# Substitutions in a minibinder against a single-stranded DNA-binding protein

The target is a single-stranded DNA-binding protein from Thermoleophilia.

Target sequence: MSTSGPAVNSITLVGHLTSDPVLRNLQDGRSVCDMRLAVNDPRDQPPLYIDVATFGASAEACAKYLAKGRQIAVTGRLLYREWEADDGTRRSKHQVVGRVRFGARPDDAGQPADTEQPAESESEVEAF

Starting minibinder, 88 residues: GPNVSIEELPPAGQRFVRAFEREARRILRAYRHDPARAGREIIALWNRYGDLIPEDDEDTYDVLTRKPMRALDEVARQARRLRRRRAA

Predicted structure:
Amino acid sequence: MSTSGPAVNSITLVGHLTSDPVLRNLQDGRSVCDMRLAVNDPRDQPPLYIDVATFGASAEACAKYLAKGRQIAVTGRLLYREWEADDGTRRSKHQVVGRVRFGARPDDAGQPADTEQPAESESEVEAF
Amino acid sequence: GPNVSIEELPPAGQRFVRAFEREARRILRAYRHDPARAGREIIALWNRYGDLIPEDDEDTYDVLTRKPMRALDEVARQARRLRRRRAA
Repeated sequence: MSTSGPAVNSITLVGHLTSDPVLRNLQDGRSVCDMRLAVNDPRDQPPLYIDVATFGASAEACAKYLAKGRQIAVTGRLLYREWEADDGTRRSKHQVVGRVRFGARPDDAGQPADTEQPAESESEVEAF
Repeated sequence: GPNVSIEELPPAGQRFVRAFEREARRILRAYRHDPARAGREIIALWNRYGDLIPEDDEDTYDVLTRKPMRALDEVARQARRLRRRRAA
């Protein structure tokens, strides 16, 4: 039989992106979008900073339409991940995985992300 | 997988997604000369429909989400056309 009791893992956060989303693909071809969220505390406490991931069409939408500073809501699960880095060291982080709801935006939901200049979304996203 | 089609959804899911499509087309037509407004209305519609999809129904959520993406692409095309016409 099971060796564990009941478990609940549910988290909902509203905050702003600290950097542009980063889109990548898993080995099975599924899209993943990595984001980092800042959740401010109105009681003058330090912000919560947390990594967020979403999958599939949600990932593609986040990468295409969101940018640093945009507000989002995420509802999902809080996960703990460990891995071995290329240099042999053990790494870990907490990450929220779930569904993303786009929040308030400046003046235009169709913000001209399709300007003639190249997208600049990749370089600042790897911070943990 | 990432390419579940609307035809693979149960009939209720198909009707749900097609209802979104009808509303999105109405918004695009109604605000064809105001892409900023069209975009805001598409995002609001997306949020409303997405909130109705059960947490464990990933297929319907994935299929739905591709529809506002298509609609927002059309908003962007409308915005570009308006800018070109004003520049001409």

The site centers on a helical stretch of the target, Ala57 to Tyr65, and a strand, Arg99 to Phe102. The binder meets it with helices 2 and 3 and the loop between them. All structures and binding effects here are computed, so however plausible, none is a measurement.

Each variant is built on and compared with the reference, the best design so far, beginning with the starting sequence. Substitutions are always in the binder.

## I43M and N47S

In helix 2, Ile43 rests on target Phe102, while Asn47 touches target Arg101 and hydrogen-bonds to Phe102's backbone. What do methionine and serine do here?

They are expected to hurt badly. The model finds no reliable placement for the binder. Serine may be too short for the hydrogen bond, but either substitution could be responsible.

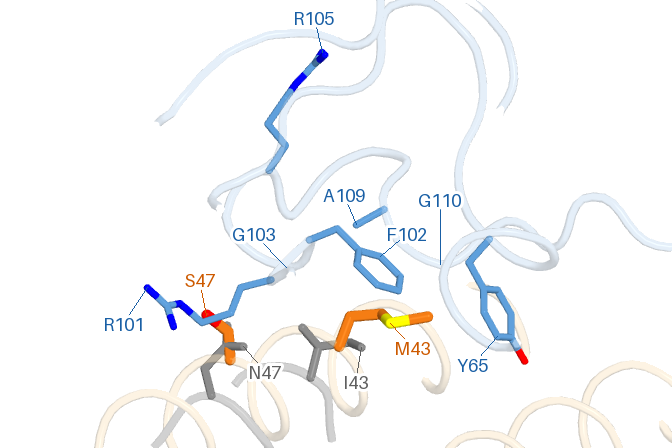
I43M and N47S near target Arg101 and Phe102, with old side chains gray, new ones orange and target residues blue. Throughout, dashed lines are the polar contacts of just the one model drawn; only those that persist from model to model count as bonds in the text.

## A30R and L52Q

Neither Ala30 in helix 1 nor Leu52 in helix 2 consistently touches the target. Do more polar side chains matter?

This variant is expected to be a much stronger binder and becomes the reference. Neither new residue makes a lasting contact, so the contacts explain neither the gain nor which substitution supplies it.

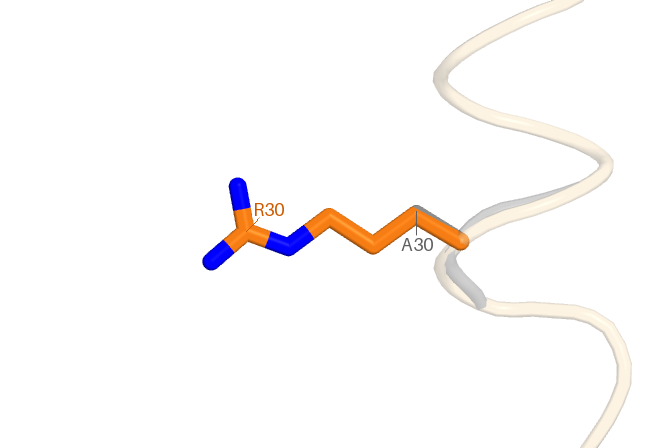
A30R, with no target residue close enough to draw.

## A36L and R66Q

Ala36 in helix 2 grazes target Ala127. Arg66 in helix 3 lies against target Ala57 and forms a salt bridge with target Glu60. How do leucine and glutamine fare?

The variant is far less likely to bind, by the model, and no convincing complex emerges. Lost charge or added bulk could be the cause.

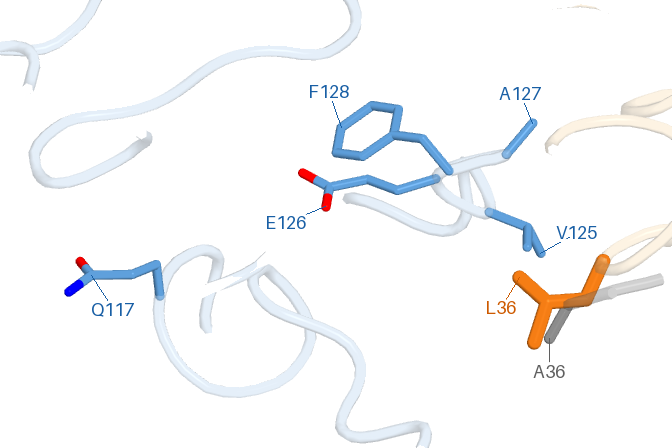
A36L near target Ala127 and Phe128.

## N47F and Y61L

Asn47 leans on target Arg101, and Tyr61 in helix 3 on target Arg99. What if phenylalanine and leucine face these arginines?

A much weaker binder is expected. Its position is uncertain, perhaps because both substitutions remove polar groups beside a charged strand.

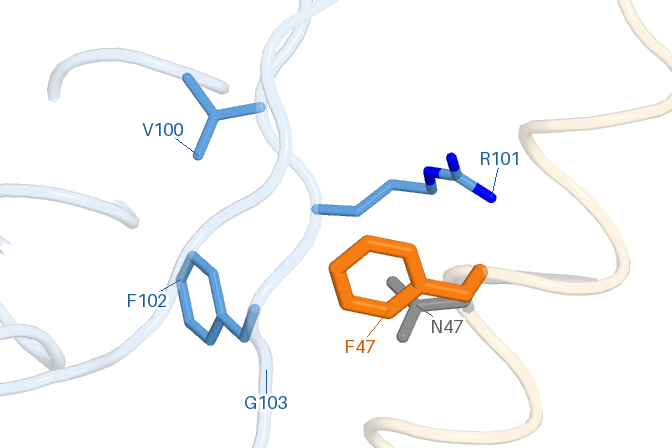
N47F overlaid near target Arg101 and Phe102.

## R40E

Arg40 in helix 2 brushes target Ala113, Thr115 and Phe128. What does reversing its charge do?

The substitution is expected to hurt. Glu40 holds no stable contact, the binder shifts, and its Ile43 leaves target Phe128. Repulsion from the target's acidic tail may contribute.

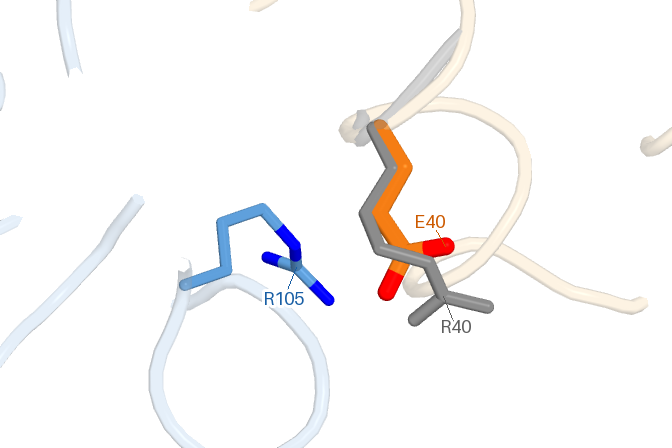
R40E overlaid near target Arg105.

## M69Q

Met69 in helix 3 nestles against target Glu60 and Ala61. How does similarly sized glutamine compare?

By the model, binding is far less likely, with no dependable bound arrangement. This spot probably favors a nonpolar side chain, since burying an amide without hydrogen-bond partners is costly.

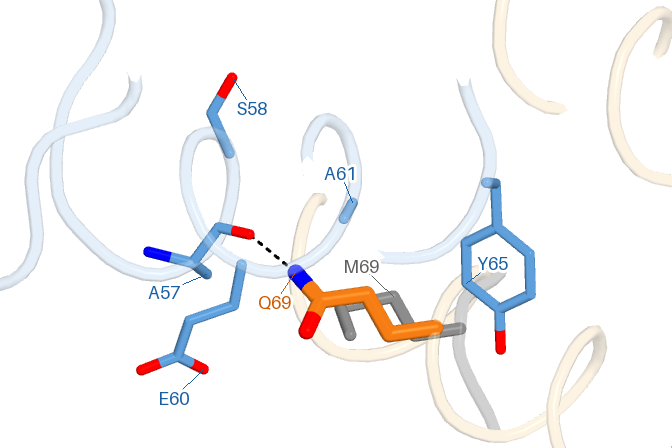
M69Q near target Glu60, Ala61 and Tyr65.

## P68F

Pro68 sits in helix 3 without a regular partner on the target. What happens with phenylalanine?

It is expected to help greatly, and this variant becomes the reference. Phe68 meets target Phe102, while the binder shifts and its Trp46 leaves target Ala61. Aromatic packing is a likely reason, and removing proline may also steady the helix.

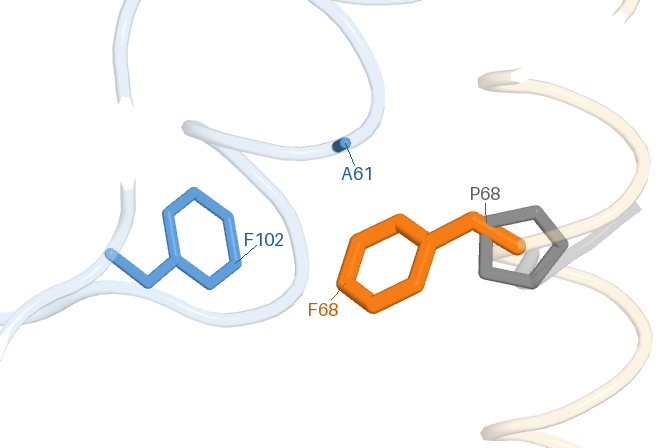
P68F near target Ala61 and Phe102.

## R66M and F68A

Arg66 engages target Ala57 and Glu60, and Phe68 touches target Phe102. What follows when they become methionine and alanine?

The result is expected to be a weaker binder. Met66 only skims target Ala57, and Ala68 has no persistent contact. The binder moves, its Asn47 losing the hydrogen bond to target Phe102 as its Arg83 reaches target Glu122. This fits a role for the aromatic ring, though the two effects cannot be separated.

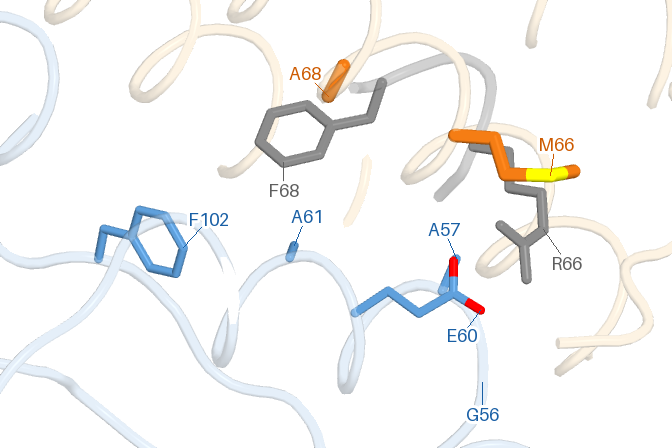
R66M and F68A near target Ala57, Glu60 and Phe102.

## D34M

Asp34, in a loop, has no settled contact with the target. Does methionine make a difference?

The variant is about as likely to bind, by the model, and is not kept. Met34 touches target Glu116 and binder Ala36 reaches target Glu124, but these tail contacts apparently add little.

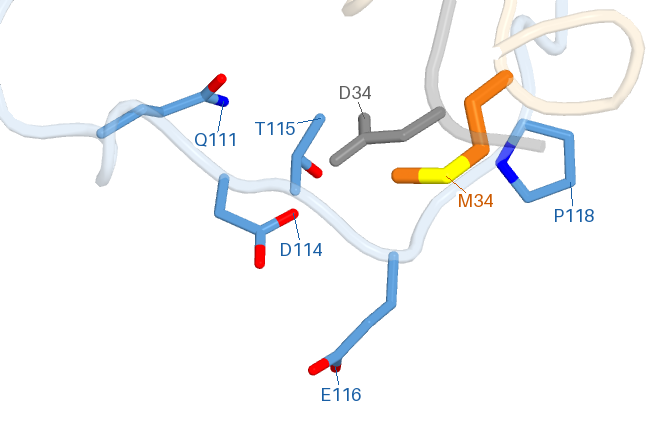
D34M near target Thr115 and Glu116.

## Y61M and D62K

Tyr61 lies against target Arg99. Its helix 3 neighbor Asp62 touches target Ala57 and hydrogen-bonds to that residue's backbone. How do methionine and lysine perform?

Together they are expected to hurt severely, leaving no trustworthy complex. Lysine's side chain cannot accept a hydrogen bond as aspartate's can, though losing the tyrosine ring may matter too.

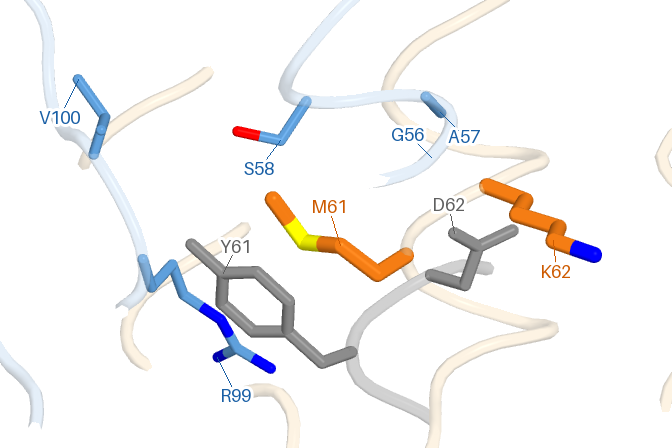
Y61M and D62K near target Ala57 and Arg99.

## D57W and D62W

The binder's loop residue Asp57 makes a backbone hydrogen bond to target Arg99, while Asp62 bonds to target Ala57. What if both become tryptophan?

This is expected to be a far weaker binder. Trp57 scarcely reaches target Arg99, and Trp62 covers target Gly56 and Ala57 without the hydrogen bond. In the shifted complex, binder Asp51 rests on target Arg101 and binder Glu58 pairs with target Arg99, but binder Arg66 loses both partners. The new contacts seem a poor trade for the old.

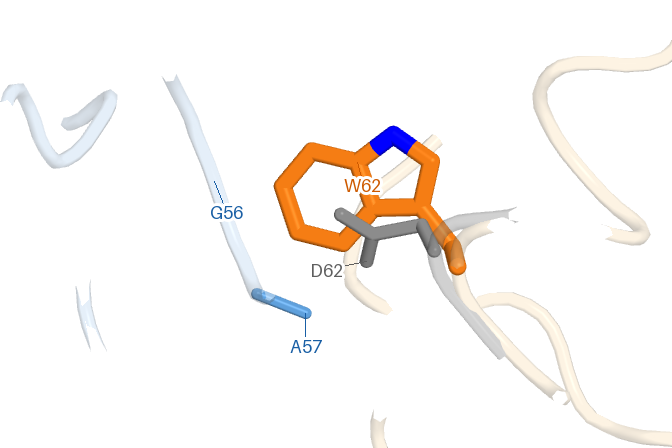
D62W near target Gly56 and Ala57.

## R66K

Arg66 touches target Ala57 and pairs with target Glu60. What does lysine, also positive, change?

It is expected neither to help nor to hurt, so the reference stands. Lys66 keeps the Ala57 contact without the salt bridge, suggesting that the bridge is dispensable.

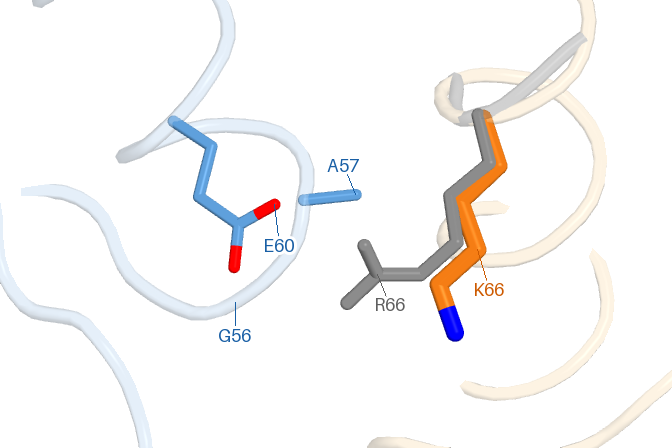
R66K near target Ala57 and Glu60.

## T65R

The binder's Thr65, in helix 3, sits against target Ala57. How does a long, charged arginine do there?

Binding becomes much less likely, by the model. No clear placement emerges, possibly because arginine lacks room between the helices.

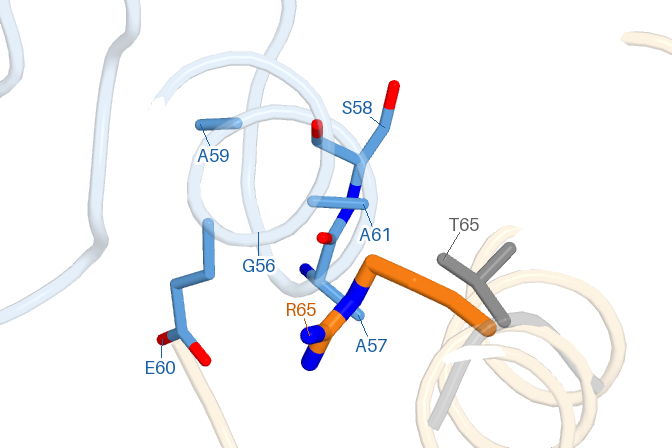
T65R overlaid near target Ala57, Ser58 and Ala61.

## V4S and H33D

Loop residues Val4 and His33 make no sustained contact with the target. Do serine and aspartate alter the prediction?

An equally strong binder is expected, more or less, and neither substitution is kept. Both positions still lack contacts, which probably explains the tolerance.

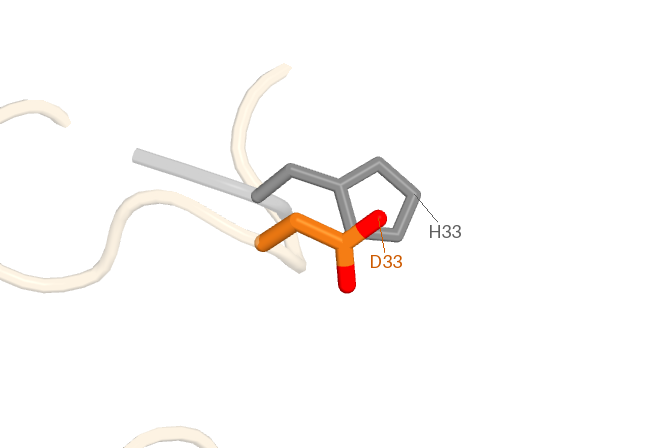
H33D, with no target residue near enough to show.

## T65L

What if Thr65, against target Ala57, becomes nonpolar leucine?

Leucine is expected to hurt greatly. It touches target Ala57 and Ser58, but the binder shifts. Its Asp51 gains packing against target Arg101, while its Asp57 and Asp62 lose their hydrogen bonds and its Arg66 leaves target Ala57. Together with T65R, this suggests a size limit.

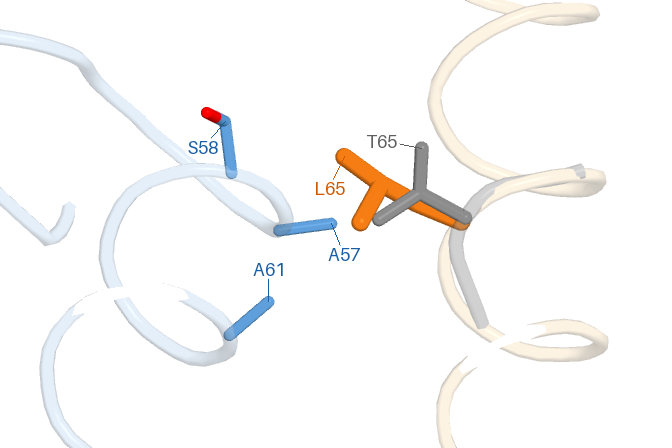
T65L overlaid near target Ala57, Ser58 and Ala61.

## D62E

Asp62 touches target Ala57 and bonds to its backbone. Does glutamate's extra carbon matter?

The model rates binding about equally likely, and the reference stays. Glu62 preserves both interactions, so the carboxylate may matter more than its exact reach.

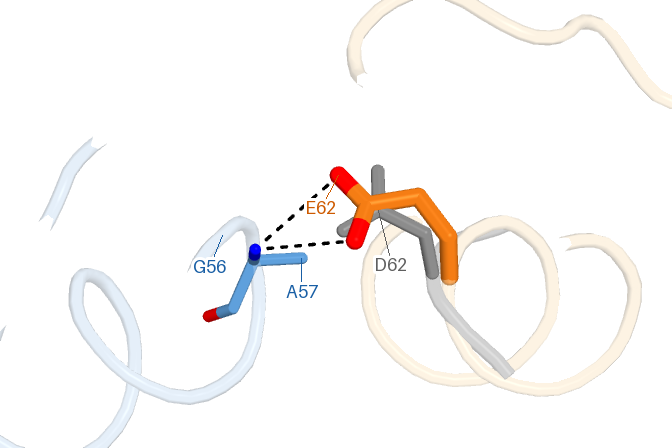
D62E near target Gly56 and Ala57.

## P54Q

Pro54, in the loop after helix 2, hydrogen-bonds through its backbone to target Arg99. What does glutamine bring?

Little change in binding is expected, and proline stays. Gln54 keeps the bond as the binder shifts, and binder Glu55 adds another to Arg99. A backbone contact plausibly depends little on this side chain.

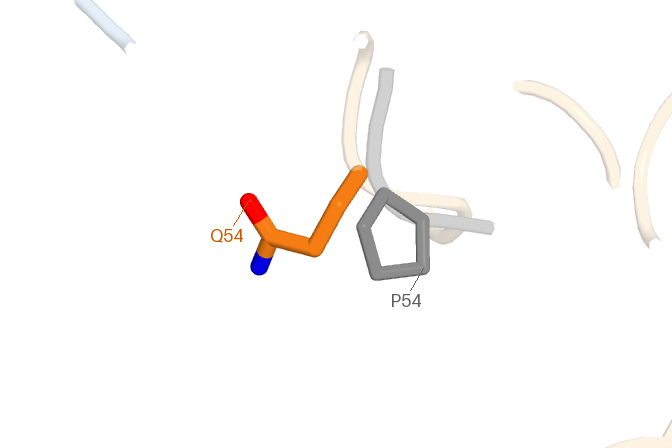
P54Q, with no target residue within drawing range.

## The final design: A30R, L52Q and P68F

The best design carries these three substitutions. It has a confidently predicted interface and is expected to be a much stronger binder than the start.

Final sequence: GPNVSIEELPPAGQRFVRAFEREARRILRRYRHDPARAGREIIALWNRYGDQIPEDDEDTYDVLTRKFMRALDEVARQARRLRRRRAA

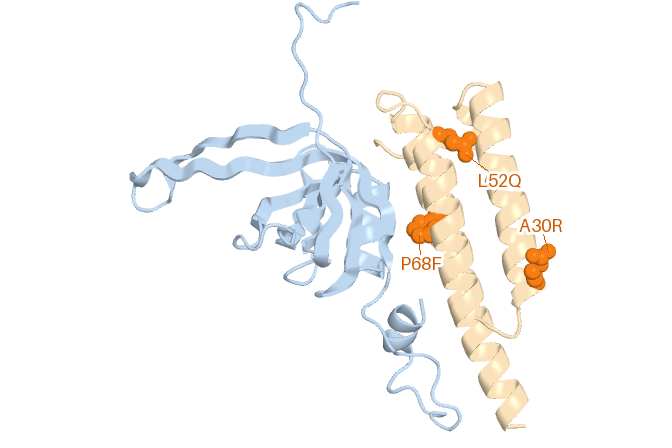
The final complex, with the target pale blue, the binder pale orange and the A30R, L52Q and P68F side chains as orange spheres.

## What this target wants

The predictions favor nonpolar side chains around target Phe102, supplied by binder Ile43, Trp46 and Phe68. Along the target helix, they favor compact threonine at binder position 65, methionine at 69, a carboxylate at 62, and either arginine or lysine at 66. Binder Leu72 touches target Tyr65, and binder Asp73 bonds to target Lys64 and Tyr65, though neither is varied.

Target Arg99 is met by the binder's loop backbone and Tyr61, and target Arg101 by binder Asn47 and Asp51. The model also prefers binder Arg30 and Gln52 together, for unclear reasons.

The predictions argue against larger side chains at binder position 65, polar glutamine at 69 and negative charge at 40. Paired substitutions also suggest caution about replacing Asn47 or Tyr61, or removing the carboxylate at 62.